The surface our binder covers lies near the start of the target chain: one face of a helix, largely hydrophobic with charged residues at one end, and the loops that follow it. The target is an archaeal protein annotated as Sjögren's syndrome/scleroderma autoantigen 1.

Here is the target: MREENIRKMSNALLSGATMLAESCPKCNAPLFRFPDGSIKCVACGWVPEGKTEKERNLGKGKGDYPLIYNSLRDLSYKSILKAIEVAQKSDDINLALQLIDRSLSILLKLKELGEL

And here is our starting design, an 88-residue minibinder: SKKEYKKMYNYFKDNEDFFLKQGSDIHLKTAAKIVLKEFSSEKEVKSKKALKKFRKSKKKLKIYLNSKSIDKKEVFNLIIIFLKAGLN

Folding the sequences together gives this model.
Amino acid sequence: MREENIRKMSNALLSGATMLAESCPKCNAPLFRFPDGSIKCVACGWVPEGKTEKERNLGKGKGDYPLIYNSLRDLSYKSILKAIEVAQKSDDINLALQLIDRSLSILLKLKELGEL
Amino acid sequence: SKKEYKKMYNYFKDNEDFFLKQGSDIHLKTAAKIVLKEFSSEKEVKSKKALKKFRKSKKKLKIYLNSKSIDKKEVFNLIIIFLKAGLN
Repeated sequence: MREENIRKMSNALLSGATMLAESCPKCNAPLFRFPDGSIKCVACGWVPEGKTEKERNLGKGKGDYPLIYNSLRDLSYKSILKAIEVAQKSDDINLALQLIDRSLSILLKLKELGEL
Repeated sequence: SKKEYKKMYNYFKDNEDFFLKQGSDIHLKTAAKIVLKEFSSEKEVKSKKALKKFRKSKKKLKIYLNSKSIDKKEVFNLIIIFLKAGLN
């Protein structure tokens, strides 16, 4: 059973999916984000509850907004982690604070957009 | 195939920060399971030096899969070495 899931995860990665830090609430396997922006558990088939098909289509009509939102959120988290690394290696506290400030600003703006 | 090796190698290289910083031990163990199960063929490993690295990294990854705790940096580096050796 787990070995069959390993093949599915391998195929997901080869198809362009990325492994997420979040785990499936049903089976605890790592979740994957696919190139179309969908998130699913390849082990058990769990998907996050979404809007109706009509609401999903309206979202797609705004172009790639959900994909951009997820990409910016992930970039902001990665930038904060990078800023911590920079601060530890170079002692450039001003650069680290700038990276953190810009990343938090992006996250706040994304939170406001997600409420819209 | 060599195309699949390249794609998997690039994925891990491009996501090093995820595996070392954001992810947990389970993500690295899952990655190790993927490469050991799906990328263990020695058929395309042409260099004698690469074959030695391939076998050594395979052995170490198997040991880490059975370990209670792991060194995330070492396991990640072993995955990279394993996939790079498979590319020659």

Every structure and every effect on binding that we discuss is predicted by computation, not measured. The binder's first helix runs past target L13 and L14 to the loop around M19, while its second meets that loop and the target helix from E3 to S10. At each step, a script mutates the best design so far, which we'll call the incumbent.

## Step 1: E4L+F18K

We begin in the binder's first helix, where E4 rests against target L14 and F18 covers target M19, L20 and A21. The predicted outcome of E4L+F18K for engagement of the target is a large loss. No reliable pose emerges. Replacing an aromatic ring with a charge on a hydrophobic patch is a plausible cause, but we can't separate the two mutations.

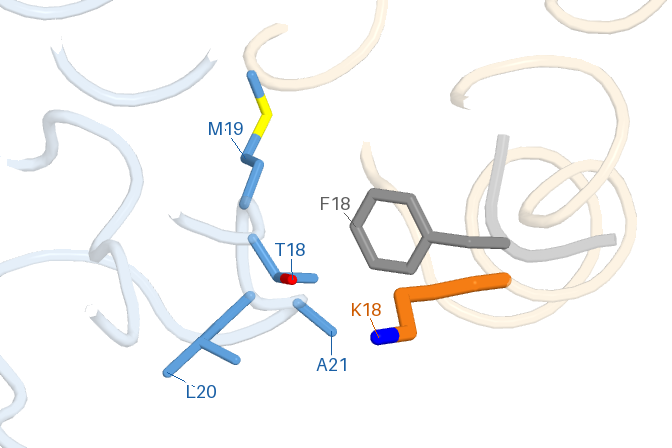
F18K beside target T18, M19, L20 and A21, with the old side chain gray, the new one orange and target residues blue. Only one of the repeated predictions is pictured each time, with dashes for its possible hydrogen bonds; the text follows the consensus of the predictions, so the two can differ.

## Step 2: Y11M

Binder Y11, in the same helix, touches target L13 and T18 and hydrogen-bonds to the backbone of M19. With Y11M, predicted binding deteriorates relative to the incumbent. Methionine keeps only the L13 contact. It has neither ring nor hydroxyl, which probably leaves it unable to tie the target's helix and loop together.

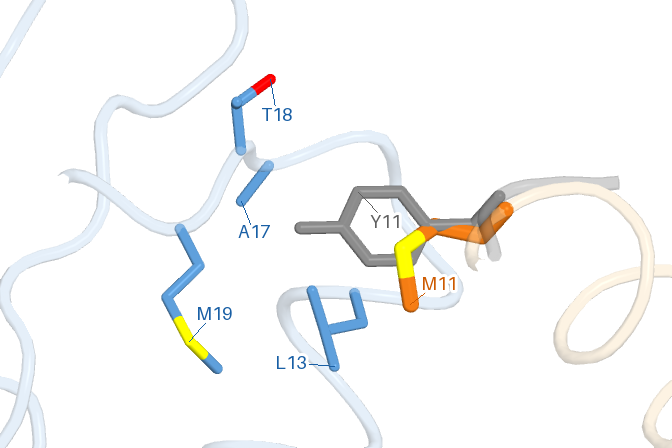
Y11M with target L13, A17, T18 and M19.

## Step 3: Y11I+I34L

Now that tyrosine changes along with binder I34, which sits in the second helix against target I6, M9 and S10. The Y11I+I34L variant is predicted to bind much worse. We get no trustworthy pose. Isoleucine can't supply the tyrosine's hydrogen bond either, though the reshaped side chain at 34 may share the blame.

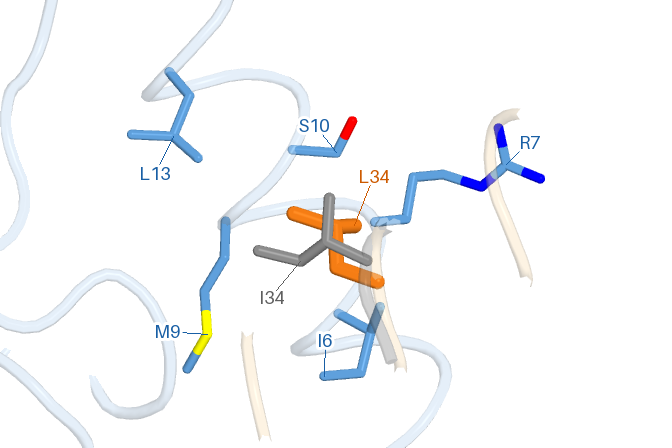
I34L, laid onto the incumbent's pose, near target I6, M9, S10 and L13.

## Step 4: F39L

Binder F39 lies in the loop after the second helix and leans on target L14. F39L makes predicted binding far weaker. The complex can't be placed with confidence, and the contacts don't explain why swapping one hydrophobic residue for another costs so much.

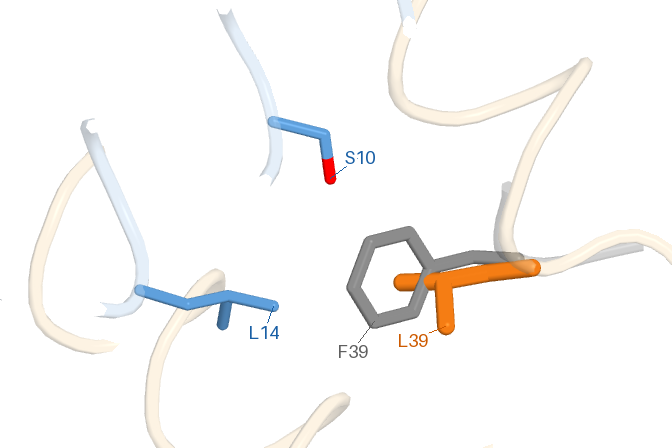
F39L, laid onto the incumbent's pose, with target S10 and L14.

## Step 5: E38A

Next door, binder E38 lies against target R7 and S10 and forms a salt bridge with the arginine. Carrying E38A, the binder is essentially unchanged in predicted binding, so the incumbent stays. Alanine only grazes S10. Elsewhere, binder T30 reaches target M19 and binder I34 reaches target L13, while F39 leaves L14. The salt bridge seems dispensable, or else these shifts make up for it.

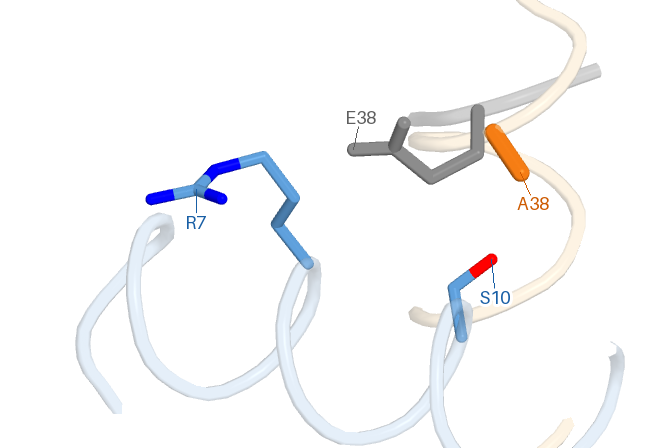
E38A beside target R7 and S10.

## Step 6: H27V

Binder H27, in the second helix, touches target M19, A21 and P30 and hydrogen-bonds to the backbone of L20 and A21. Put H27V in the binder, and we likely have a far poorer binder than the incumbent. No dependable pose is found. Valine's short side chain can't make hydrogen bonds, so we have presumably removed an anchor on the target's loop.

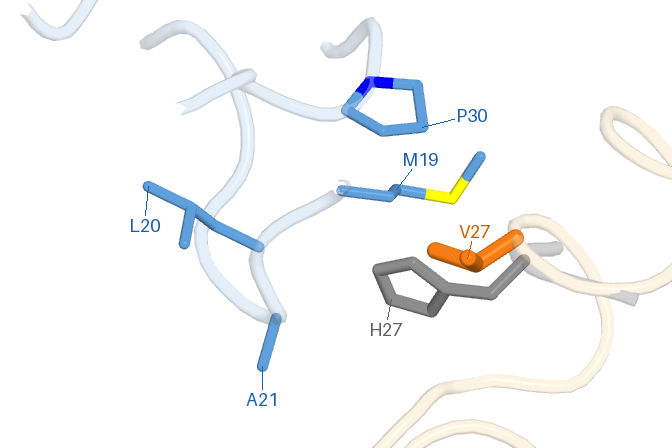
H27V, laid onto the incumbent's pose, with target M19, L20, A21 and P30.

## Step 7: N15L

Back in the first helix, binder N15 has no lasting contact with the target. The computed outcome of N15L is a large loss of binding. The pose becomes uncertain, and the contacts offer no explanation. The asparagine may help shape the binder itself, but that's a guess.

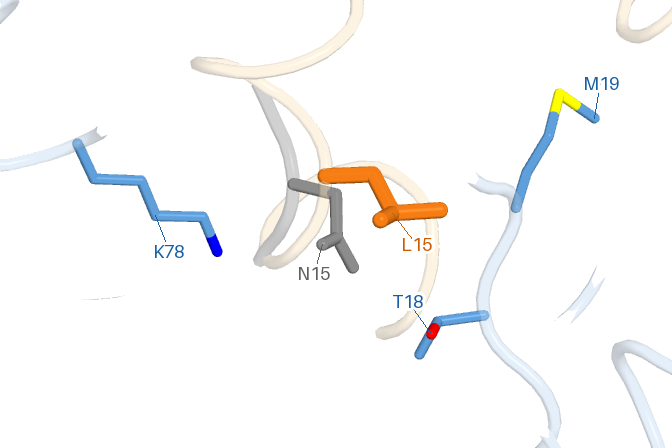
N15L, laid onto the incumbent's pose, near target T18, M19 and K78.

## Step 8: M8W+K21R

Both positions are in the binder's first helix: M8 nestles against target L13 and L14, and K21 makes no persistent contact. With M8W+K21R, modelled binding deteriorates sharply. There's no credible pose to inspect. Tryptophan may be too bulky for the space that flexible methionine fills, although neither mutation is tested alone.

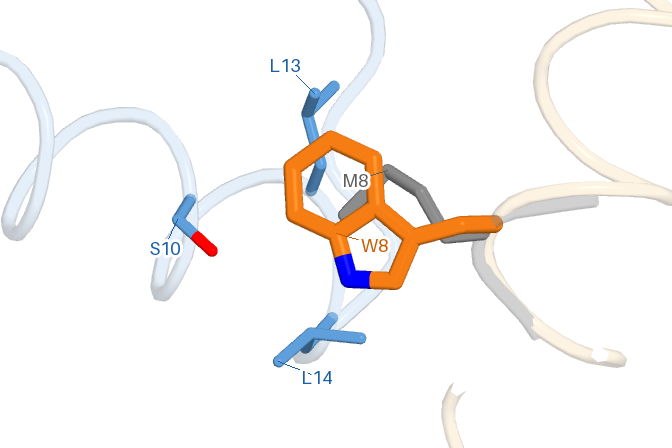
M8W, laid onto the incumbent's pose, with target S10, L13 and L14.

## Step 9: F19R

Binder F19, also in the first helix, presses on target M19. The F19R variant probably binds worse, according to the prediction. Arginine hardly reaches the methionine, though binder H27 gains a hydrogen bond to the backbone of target E22. That apparently doesn't repay the lost hydrophobic cover.

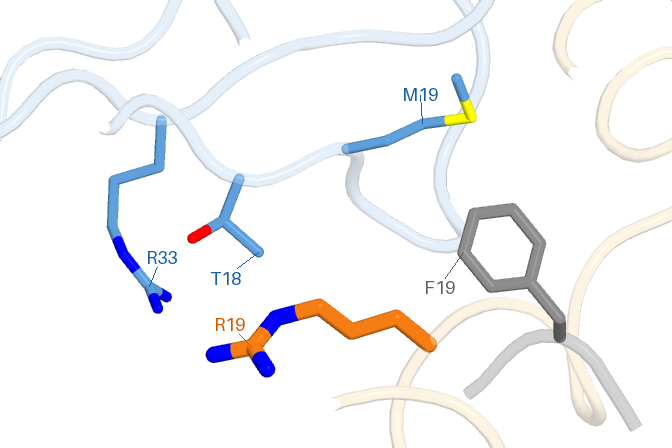
F19R near target T18, M19 and R33, with the old binder laid onto the new pose.

## Step 10: F39Q

We return to binder F39 and its contact with target L14. F39Q makes predicted binding little different, and the incumbent stays. Glutamine has no steady partner on the target. Binder M8 picks up target S10, binder I34 trades target I6 for L13, and binder E38 loses its salt bridge. So the ring's contact looks optional, and simply losing it can't account for the leucine result.

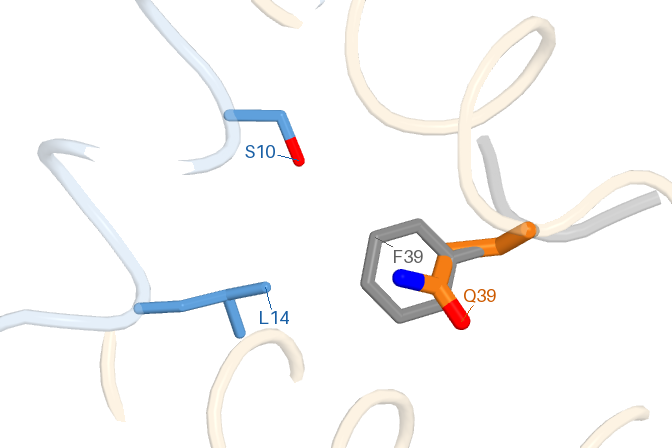
F39Q with target S10 and L14.

## Step 11: I34V

This time binder I34, which meets target I6, M9 and S10, changes alone. Carrying I34V, the binder is roughly unchanged in computed binding, and we keep the isoleucine. Valine touches only S10. Meanwhile binder T30 gains target M19, binder F39 lets go of target L14, and binder E38 leaves target R7 to touch L14 and hydrogen-bond to S10. That rearrangement may offset the smaller side chain.

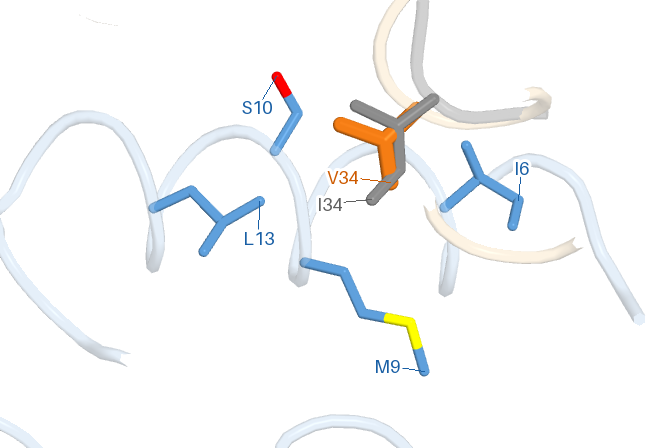
I34V among target I6, M9, S10 and L13.

## Step 12: I26M

Binder I26, in the second helix, just brushes target N28. With I26M, we likely have a better binder, the prediction says, and it becomes the incumbent. Methionine settles against target P30, which binder H27 no longer touches. A longer, unbranched side chain presumably fits the proline better at this edge of the interface.

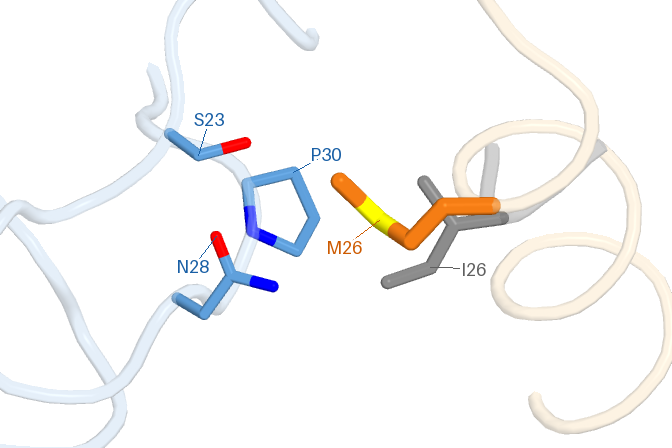
I26M near target S23, N28 and P30.

## Step 13: E38Q

Again we take binder E38, which touches target S10 and pairs with target R7. The predicted outcome of E38Q for engagement of the target is an improvement, and we carry it forward with I26M.

Glutamine gives up the salt bridge, hydrogen-bonds to S10 and touches target L14. Binder M8, T30 and I34 gain target S10, M19 and L13 respectively, while binder I34 loses target I6 and binder K37 loses its packing against target E3. Since alanine was merely neutral, the benefit probably takes more than removing the charge: the amide seems to suit the serine.

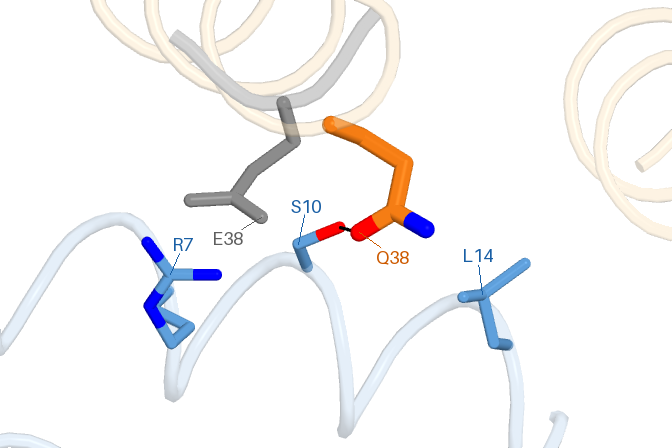
E38Q with target R7, S10 and L14.

## Step 14: K7R+Q38E

Binder K7, in the first helix, touches target L14 and hydrogen-bonds to its backbone, while binder Q38 engages target S10 and L14. With K7R+Q38E, expected binding deteriorates. The binder's new arginine keeps the lysine's contacts. Glutamate restores the salt bridge to target R7 and still touches S10, but without the hydrogen bond, and binder M8 and T30 lose their recent gains. Given the previous step, the reversion is the natural suspect, though K7R isn't tested separately.

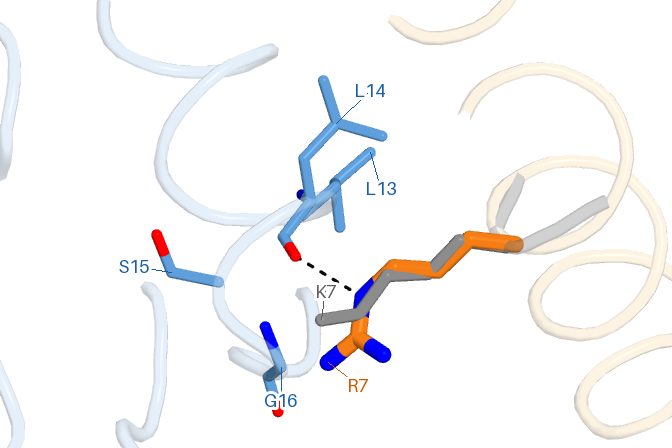
K7R beside target L13, L14, S15 and G16.

## Step 15: K62L

Binder K62 sits in the third helix, with no regular target contact. The K62L variant is predicted to bind about equally, and isn't kept. Leucine doesn't reach the target either, which is probably why so little changes.

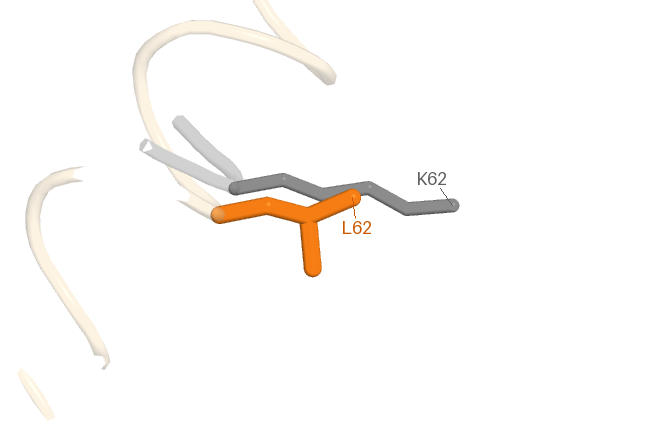
K62L, with no target residue close enough to draw.

## Step 16: E4K+K37T

Binder E4 rests on target L14. Binder K37, in the second helix, touches target I6 and forms a salt bridge with E3, but also lies near the like charge of target R7. E4K+K37T makes predicted binding stronger, and both mutations join the incumbent.

The lysine at 4 retains the L14 contact, and threonine fits against target E3, I6 and R7. Relieving the repulsion may be worth more than the salt bridge, but the charge reversal at 4 could contribute too.

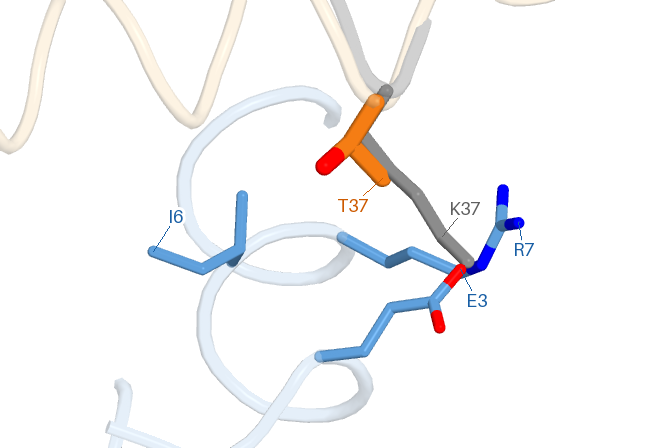
K37T with target E3, I6 and R7.

## Step 17: Y11M

In this new background, binder Y11 still touches target L13 and T18 and bonds to the M19 backbone. Carrying Y11M, the binder is impaired in predicted binding. Methionine again holds only L13, and binder M8 and T30 slip off target S10 and M19. The improvements elsewhere apparently don't replace the tyrosine's grip on the loop.

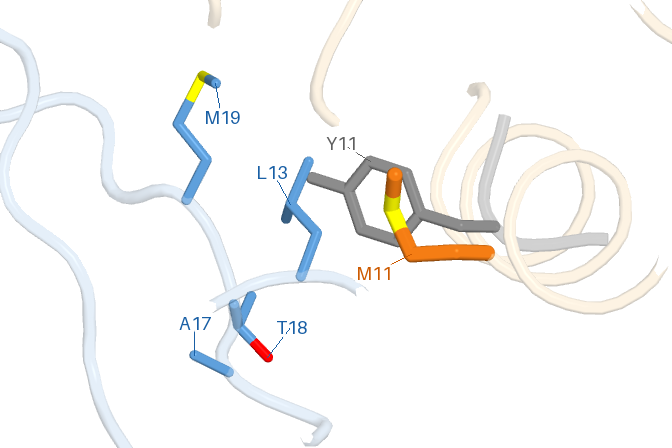
Y11M in the updated binder, with target L13, A17, T18 and M19.

## Step 18: Y11K+T37D

Here we change that same tyrosine, spanning target L13 to M19, together with binder T37, which lies against target E3, I6 and R7. With Y11K+T37D, the prediction is a far poorer binder than the incumbent.

Yet look at the new contacts. Lysine touches L13 and hydrogen-bonds to target T18 and the backbone of G16 and A17. Aspartate touches I6 and forms a salt bridge with R7, while binder M8 loses target S10. Perhaps these polar bonds don't repay the lost ring and the cost of pulling charges out of water, but we can't apportion the loss between the mutations.

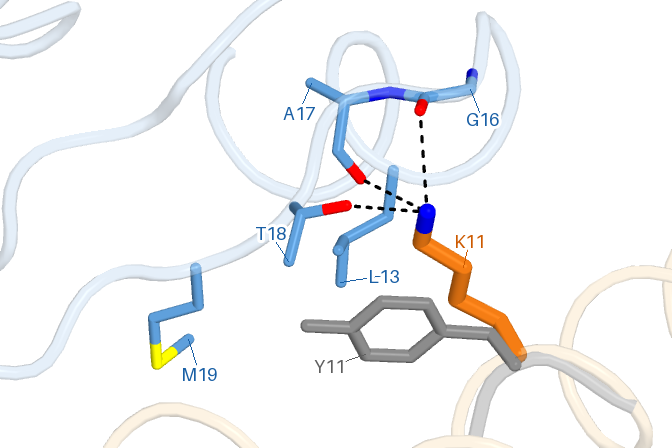
Y11K with target L13, G16, A17, T18 and M19.

## What this target wants

The best design is the one from step 16, carrying E4K+I26M+K37T+E38Q. It is predicted to bind far better than the start, and its interface is modelled with confidence.

Here is its sequence: SKKKYKKMYNYFKDNEDFFLKQGSDMHLKTAAKIVLTQFSSEKEVKSKKALKKFRKSKKKLKIYLNSKSIDKKEVFNLIIIFLKAGLN

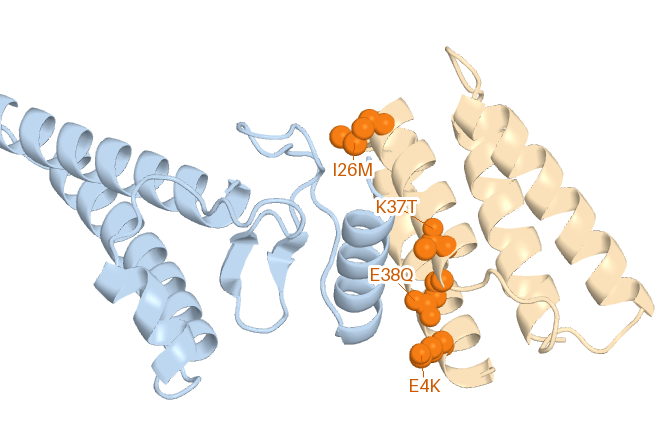
The final complex, with the target pale blue, the binder pale orange and the side chains that differ from the start as orange spheres.

On the target's loop, the predictions favor binder Y11 and H27, rings that both pack and hydrogen-bond to backbone. They favor hydrophobic cover around target M19, from binder F19 and, less certainly, F18, with methionine at binder 26 reaching target P30.

Along the target's helix, the favored design uses binder K4 and K7 against L14, with M8 and I34 on the patch around S10 and L13, though valine also serves at 34. Near target R7 and S10, the predictions lean toward neutral polar side chains: glutamine at binder 38 and, with credit shared with E4K, threonine at 37.

They argue against replacing the rings at binder 11 and 27, putting charge on the M19 patch, and using leucine at binder 15 or 39. Extra bulk at 8 is suspect too. And they give us no reason to chase salt bridges here, since both improvements near target R7 come with giving one up.